Designing a minibinder against a NUDIX pyrophosphatase

Our starting design was a 71-residue minibinder whose two helices lay across a surface of a NUDIX pyrophosphatase made largely of loops. Every structure and binding outcome here was computed, and none was checked by experiment.

The target: MRSVEPQVRRVVTCFLENGGQILVLRRSQRVGTYRGKWGAVAGYVEDGETPEQAARKEILEETGIADAELVRTGRPYEFLDEGIGVLWVIHPFRFRVKSREVRLDWEHDEARWIDPAELEGMDTVPHLADSWKRVSGEERAVEDEEGDEGQTG

The starting binder: QPPEEMEREELRRALLEIMAAVFQARKAVRRYIRALRRAGSEPSDEERERAERIFMILEEAESEVERLLQQ

In silico complex, binder last:
């Protein structure tokens, strides 16, 4: 006989950056969790996709932006919402975008560009500021393909 | 363990199973809506609206199950 395990939900959280500000989206009253709270571009990692593939898919679907440039991939982390029996596995990302124009999908009812420091004072989904901290350091990948260049691979 | 406590645990387990099923259905409808939006020819306004309504119904169902779980 099995007890019911928490349902695992793997998500990407994508911070789009323009001019030193980041995009936050207010979840509509018609979503299943965290209604009316602020989050970043986010969505589920589906079977057969990597977290980065999921991130790019969600950015396109939720904002219409096809040319966002990856700045940083954050270390994934987990948190358990015992109240609803869900284990969230969060993959944070930071992308740079050239335009602030976004086309919202049906799941969000407002978009706002904010200074990242404002996250601490906003009514956000859990751990949004923690996700930002995991990607808020210096840019590494966009300008010169750093990282593994020194090794023959 | 008291019979009433065992019944509440059984009911909670059923609610968790319902929530998991609704979540999977909602994900499938979300994929369907996105496929409609990517189609080369536009879907009819009626088809798109019905698909989005199905998605909202499933979101509301999940929300109701969450309220029951949090009692």
């Amino acid at each position: 006989m099995r007890s019911v395990e928490p349902q695992v939900r793997r998500v990407v959280t994508c911070f789009l950056e323009n001019g030193g500000q980041i995009l936050v989206l207010r979840r509509s009253q018609r979503v299943g969790t965290y209604r009316g709270k602020w989050g970043a571009v986010a969505g589920y990692v589906e079977d057969g996709e990597t977290p980065e593939q999921a991130a790019r898919k969600e950015i396109l679907e939720e904002t219409g932006i096809a040319d966002a440039e990856l700045v940083r991939t954050g270390r994934p982390y987990e948190f358990l919402d015992e109240g609803i029996g869900v284990l969230w596995v969060i993959h944070p990302f930071r992308f740079r975008v050239k335009s602030r124009e976004v086309r919202l999908d049906w799941e969000h009812d407002e978009a706002r560009w904010i200074d990242p420091a404002e996250l601490e004072g906003m009514d956000t989904v859990p751990h949004l500021a923690d996700s930002w901290k995991r990607v808020s350091g210096e840019e590494r990948a966009v300008e010169d393909e750093e990282g593994d260049e020194g090794q023959t691979g | 363990q008291p019979p009433e406590e065992m019944e509440r645990e059984e009911l909670r387990r059923a609610l968790l199973e319902i929530m998991a099923a609704v979540f999977q259905a909602r994900k499938a409808v979300r994929r369907y809506i996105r496929a409609l939006r990517r189609a080369g020819s536009e879907p009819s306004d009626e088809e798109r609206e019905r698909a989005e309504r199905i998605f909202m119904i499933l979101e509301e169902a999940e929300s109701e199950v969450e309220r029951l779980l949090q009692q």

At one end, the binder's M19, E66, L69 and Q70 gathered around target I84. In the middle, binder F23 rested on target R9 and Y44. Farther along, binder I33 and F55 met target W106, while arginines on the first helix paired with target glutamates. Each round mutated the best binder so far, the incumbent.

Round 1. F23H+R30V+F55W left the binder far weaker in prediction. Binder F23 had packed against target R9 and Y44, binder R30 had paired with target E58, E62 and E107, and binder F55 had touched target W106 and E107. The variant had no reliable placement, and no single mutation could be blamed.

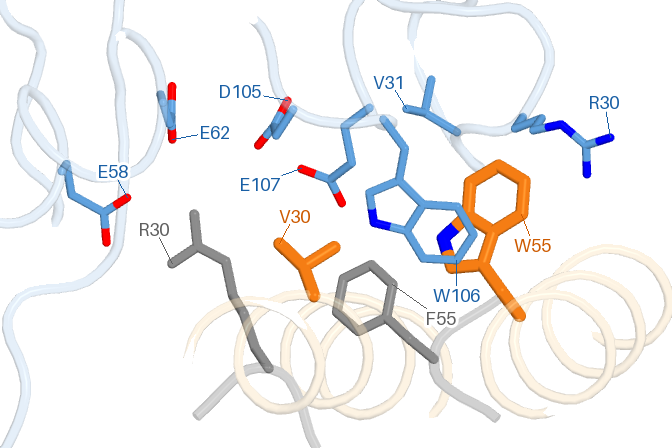
R30V and F55W near target E58, E62, W106 and E107, with old side chains gray, new ones orange and target residues blue. The close-ups each come from a single predicted structure, whose polar contacts are dashed; only those that persist from model to model count as bonds in the text.

Round 2. Versus the incumbent, F55Y was predicted to bind about equally well. Tyrosine kept the ring against target W106 and hydrogen-bonded to target E107, where phenylalanine had only packed. The hydroxyl brought no clear gain, so F55 stayed.

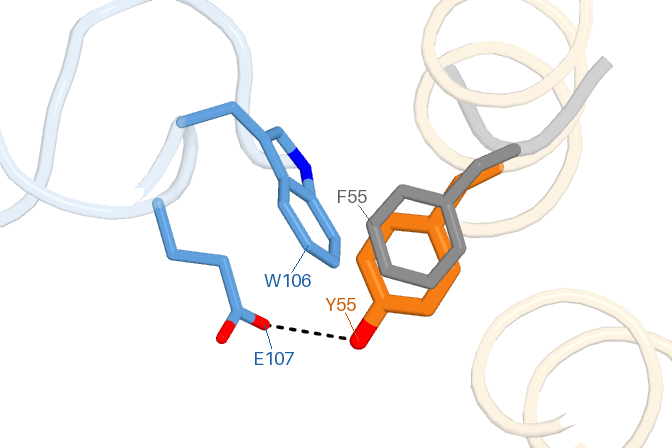
F55Y beside target W106 and E107.

Round 3. The R30K+E62D form was modelled to grip less tightly. Both mutations preserved charge but shortened its reach, at binder R30 toward the target's glutamates and at binder E62 toward target R9. The binding mode became uncertain, so we could not tell which salt bridges survived.

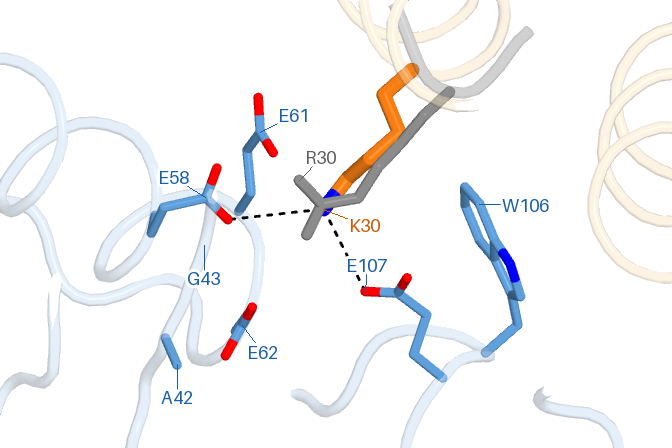
R30K near target E58, E62 and E107.

Round 4. With Q70R, predicted recognition of the target improved. Glutamine had only packed on target I84; arginine kept that contact and added a salt bridge to target D81. This probably explained the gain, which came even as binder R30 lost its links to target E58, E62 and W106. The variant became the incumbent.

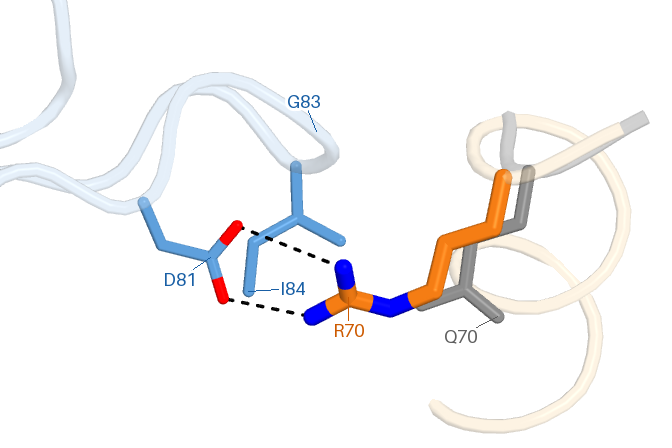
Q70R with target D81, G83 and I84.

Round 5. Incorporating L69F+R70Y reduced the predicted affinity. Both rings extended the packing from target I84 to G83, and the tyrosine hydrogen-bonded to the backbone there. But the salt bridge to target D81 vanished, and binder M19 left target I84. The added packing apparently did not compensate.

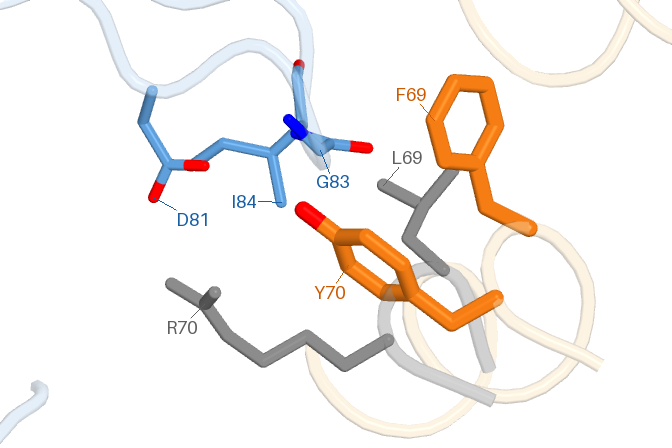
R70Y and L69F near target D81, G83 and I84.

Round 6. The E9R+E52H+E62R variant was predicted to bind far worse. Binder E9 had only grazed target M1, binder E52 had packed on target W106, and binder E62 had paired with target R9. No convincing pose emerged. Facing target R9 with another arginine was a plausible, unisolated cause.

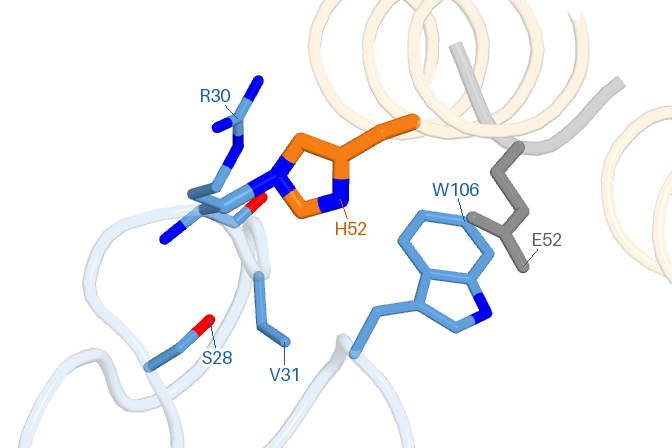
E52H near target R30 and W106.

Round 7. F23R+F55S made for a much weaker predicted binder. The two phenylalanines had covered target Q7, R9 and Y44 at one site and W106 at the other. The variant could not be placed with confidence, perhaps because both rings were gone and a positive charge had arrived near target R9.

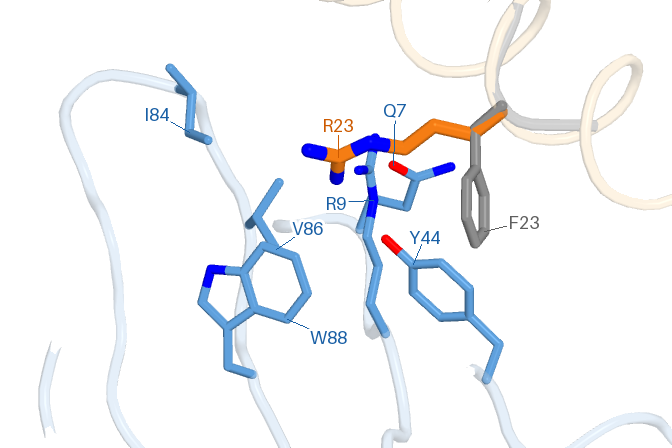
F23R, laid onto the earlier design's pose, near target Q7, R9 and Y44.

Round 8. Against the incumbent, L69Q was computed to bind far worse. Leucine had packed on target I84, and with glutamine the whole complex became uncertain. Here a single mutation sufficed, suggesting that this position needed a nonpolar side chain, whether for the contact or for holding the helices together.

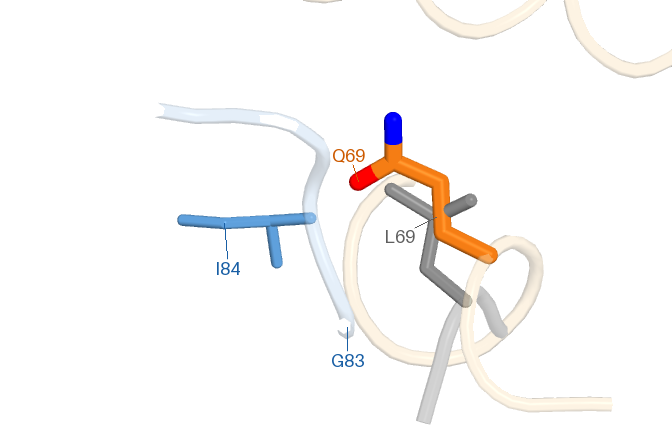
L69Q beside target G83 and I84.

Round 9. The E52G form gripped less tightly in the model. Glutamate had leaned on target W106, which glycine scarcely reached. Lost packing was a likely cause, though glycine also tends to destabilize a helix.

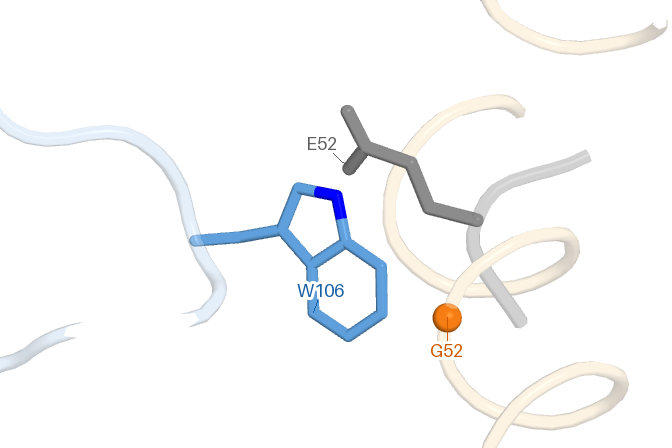
E52G opposite target W106.

Round 10. With E59F, predicted recognition deteriorated. Glutamate had packed on target V31 and G32 and hydrogen-bonded to the G32 backbone. Phenylalanine lay against target G32, T33 and R35 but could not make that bond. The bond seemed worth more than escaping the like charge of nearby target E107.

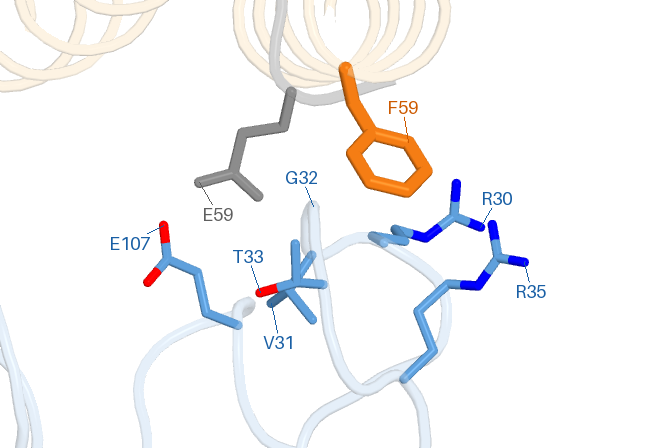
E59F among target V31, G32, T33 and R35.

Round 11. Introducing E52L+E66Y lowered the computed affinity. Leucine packed on target W106 as glutamate had, and tyrosine added target T33 to the existing I84 contact. Binder R70, however, came off target I84. Crowding by the new ring was possible, but the contacts did not settle it.

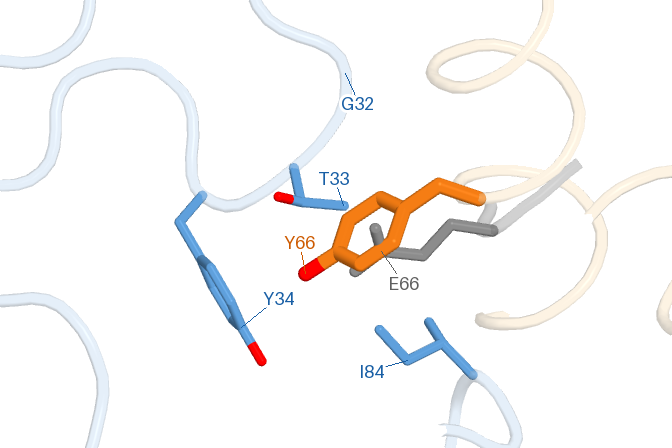
E66Y near target T33 and I84.

Round 12. The R12M+E52H+E59A variant was expected to bind much worse, and it had no dependable pose. It removed the side chains that hydrogen-bonded to the backbone of target E82 and G32, and altered the contact with target W106. Their separate costs remained unknown.

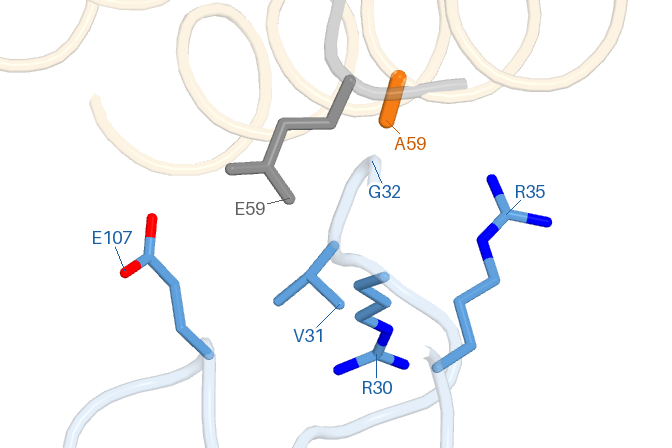
E59A near target V31, G32 and E107.

Round 13. E52I+S63R left the binder stronger in prediction. Isoleucine packed on target R30 as well as W106, where glutamate had reached only W106. The new arginine gave up serine's hydrogen bond to target R35 and just brushed target G32. Meanwhile, binder R30 regained target E58 and E62. Broader packing may have helped, but credit belonged to the pair, and both were carried forward.

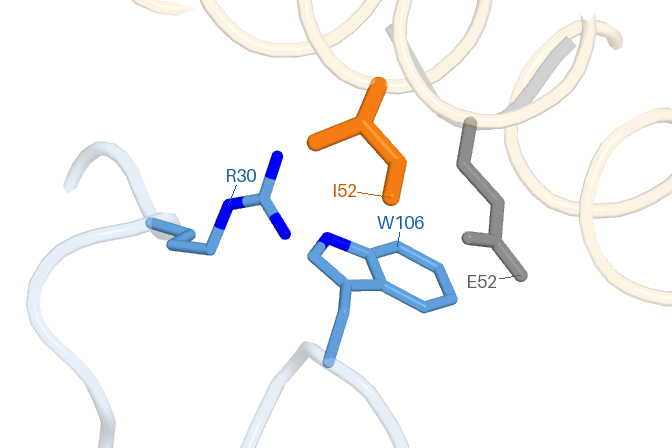
E52I with target R30 and W106.

Round 14. Versus the incumbent, L16M+K27L+M56Q was predicted to bind better. Methionine extended leucine's contact with target V4 to G85. Leucine at 27 kept lysine's packing on target Y44 and added E46. Glutamine traded packing on target R30 for a hydrogen bond to its backbone. Binder M19 also reached target V86. These modest refinements may have added up, and all three entered the incumbent.

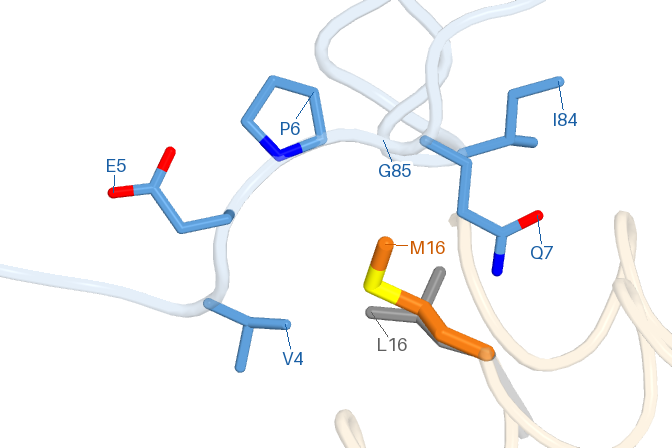
L16M near target V4 and G85.

Round 15. The M16T+F55Y form was modelled to grip about as tightly. Threonine lost target V4 and G85 and only skimmed Q7, while tyrosine kept the packing on target W106. Since F55Y alone had been neutral earlier, methionine at 16 looked dispensable. The incumbent stood.

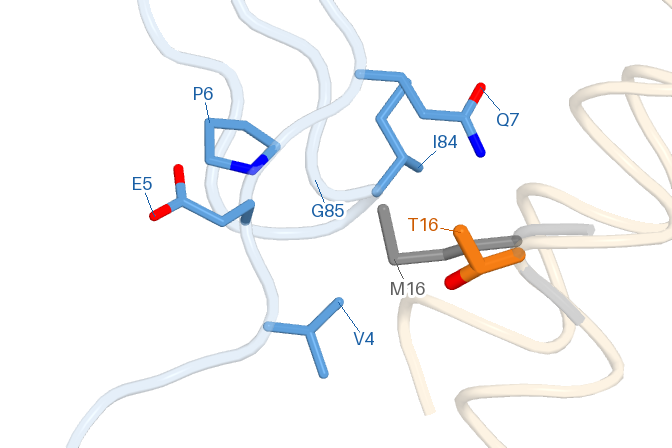
M16T near target V4, Q7 and G85.

Round 16. With M19Y+F23D+Q56W, predicted recognition deteriorated sharply. Tyrosine left methionine's partners, target I84 and V86, for target R9. Aspartate replaced the ring at 23, adding a salt bridge to target R9 and a hydrogen bond to target Y44. Tryptophan packed on target R30, V31 and W106 but lost glutamine's backbone bond. The new contacts apparently could not replace the old ones.

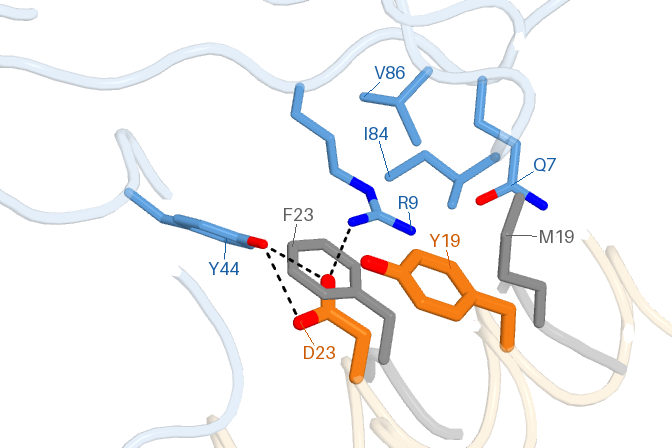
M19Y and F23D among target R9, Y44, I84 and V86.

Round 17. Incorporating M19L+R30K left predicted affinity essentially unaltered, and neither was kept. Leucine held target I84 but lost V86; lysine held target E107 but lost E58 and E62. This tolerance for lysine cast suspicion on E62D in round 3, although the surrounding binder had since changed.

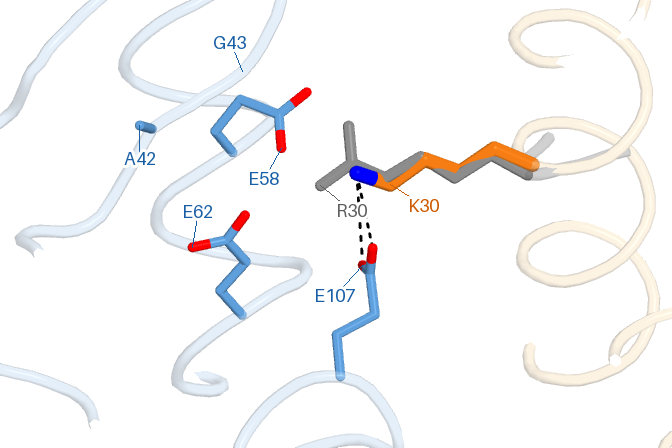
R30K near target E58, E62 and E107.

Round 18. The R38L+F55L+R70Y variant was predicted to bind worse. Leucine at 38 lost the salt bridge to target E61, while leucine at 55 still touched target W106. Tyrosine reduced the salt bridge with target D81 to a hydrogen bond. As in round 5, losing binder R70 accompanied a decline, again alongside other mutations.

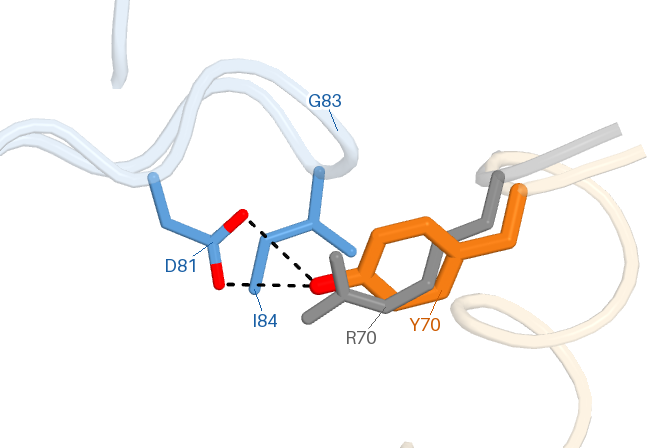
R70Y with target D81, G83 and I84.

Round 19. R12D+R38K left an about equally good binder in prediction. Aspartate lost arginine's hydrogen bond to the backbone of target E82 and found no lasting partner, while lysine preserved the salt bridge to target E61. The backbone bond therefore seemed expendable, and the incumbent remained.

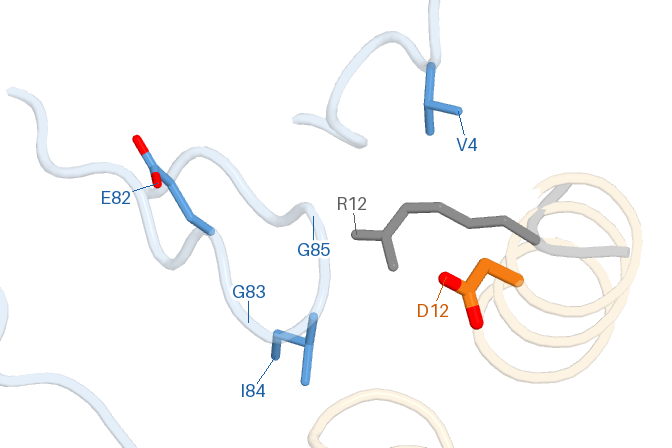
R12D near target E82 and G83.

The best design came from round 14 and carried L16M+K27L+E52I+M56Q+S63R+Q70R. It had a confidently modelled interface and was predicted to bind far better than the start.

The final binder: QPPEEMEREELRRALMEIMAAVFQARLAVRRYIRALRRAGSEPSDEERERAIRIFQILEEAEREVERLLRQ

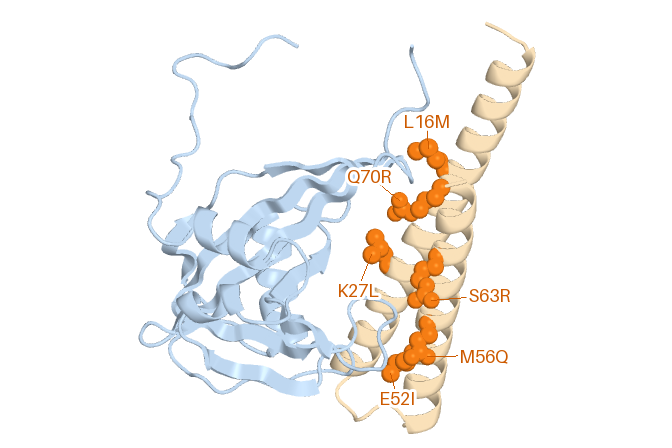
The final complex, with the target pale blue, the binder pale orange and side chains that differ from the start as orange spheres.

So what did this target want? The predictions favored nonpolar cover for target I84, from binder L69 and a methionine or leucine at 19, with arginine at 70 reaching target D81. Those preferences at 69 and 70 rested on single mutations. At target W106, they favored phenylalanine or tyrosine at binder 55 and a side chain able to pack at 52, where the best design had isoleucine. The backbone of the target's R30 to G32 loop suited hydrogen-bonding partners, binder E59 and, less certainly, Q56.

On evidence from combined mutations, the predictions also favored phenylalanine at binder 23 over target R9 and Y44, glutamate at binder 62 facing target R9, and positive charges at binder 30 and 38 facing the target's glutamates. Binder positions 12 and 16 looked forgiving. The changes to avoid were glutamine at 69, glycine at 52 and phenylalanine at 59. More broadly, new aromatic rings that displaced an existing salt bridge or backbone hydrogen bond went with weaker predicted binding, even when they touched more of the target.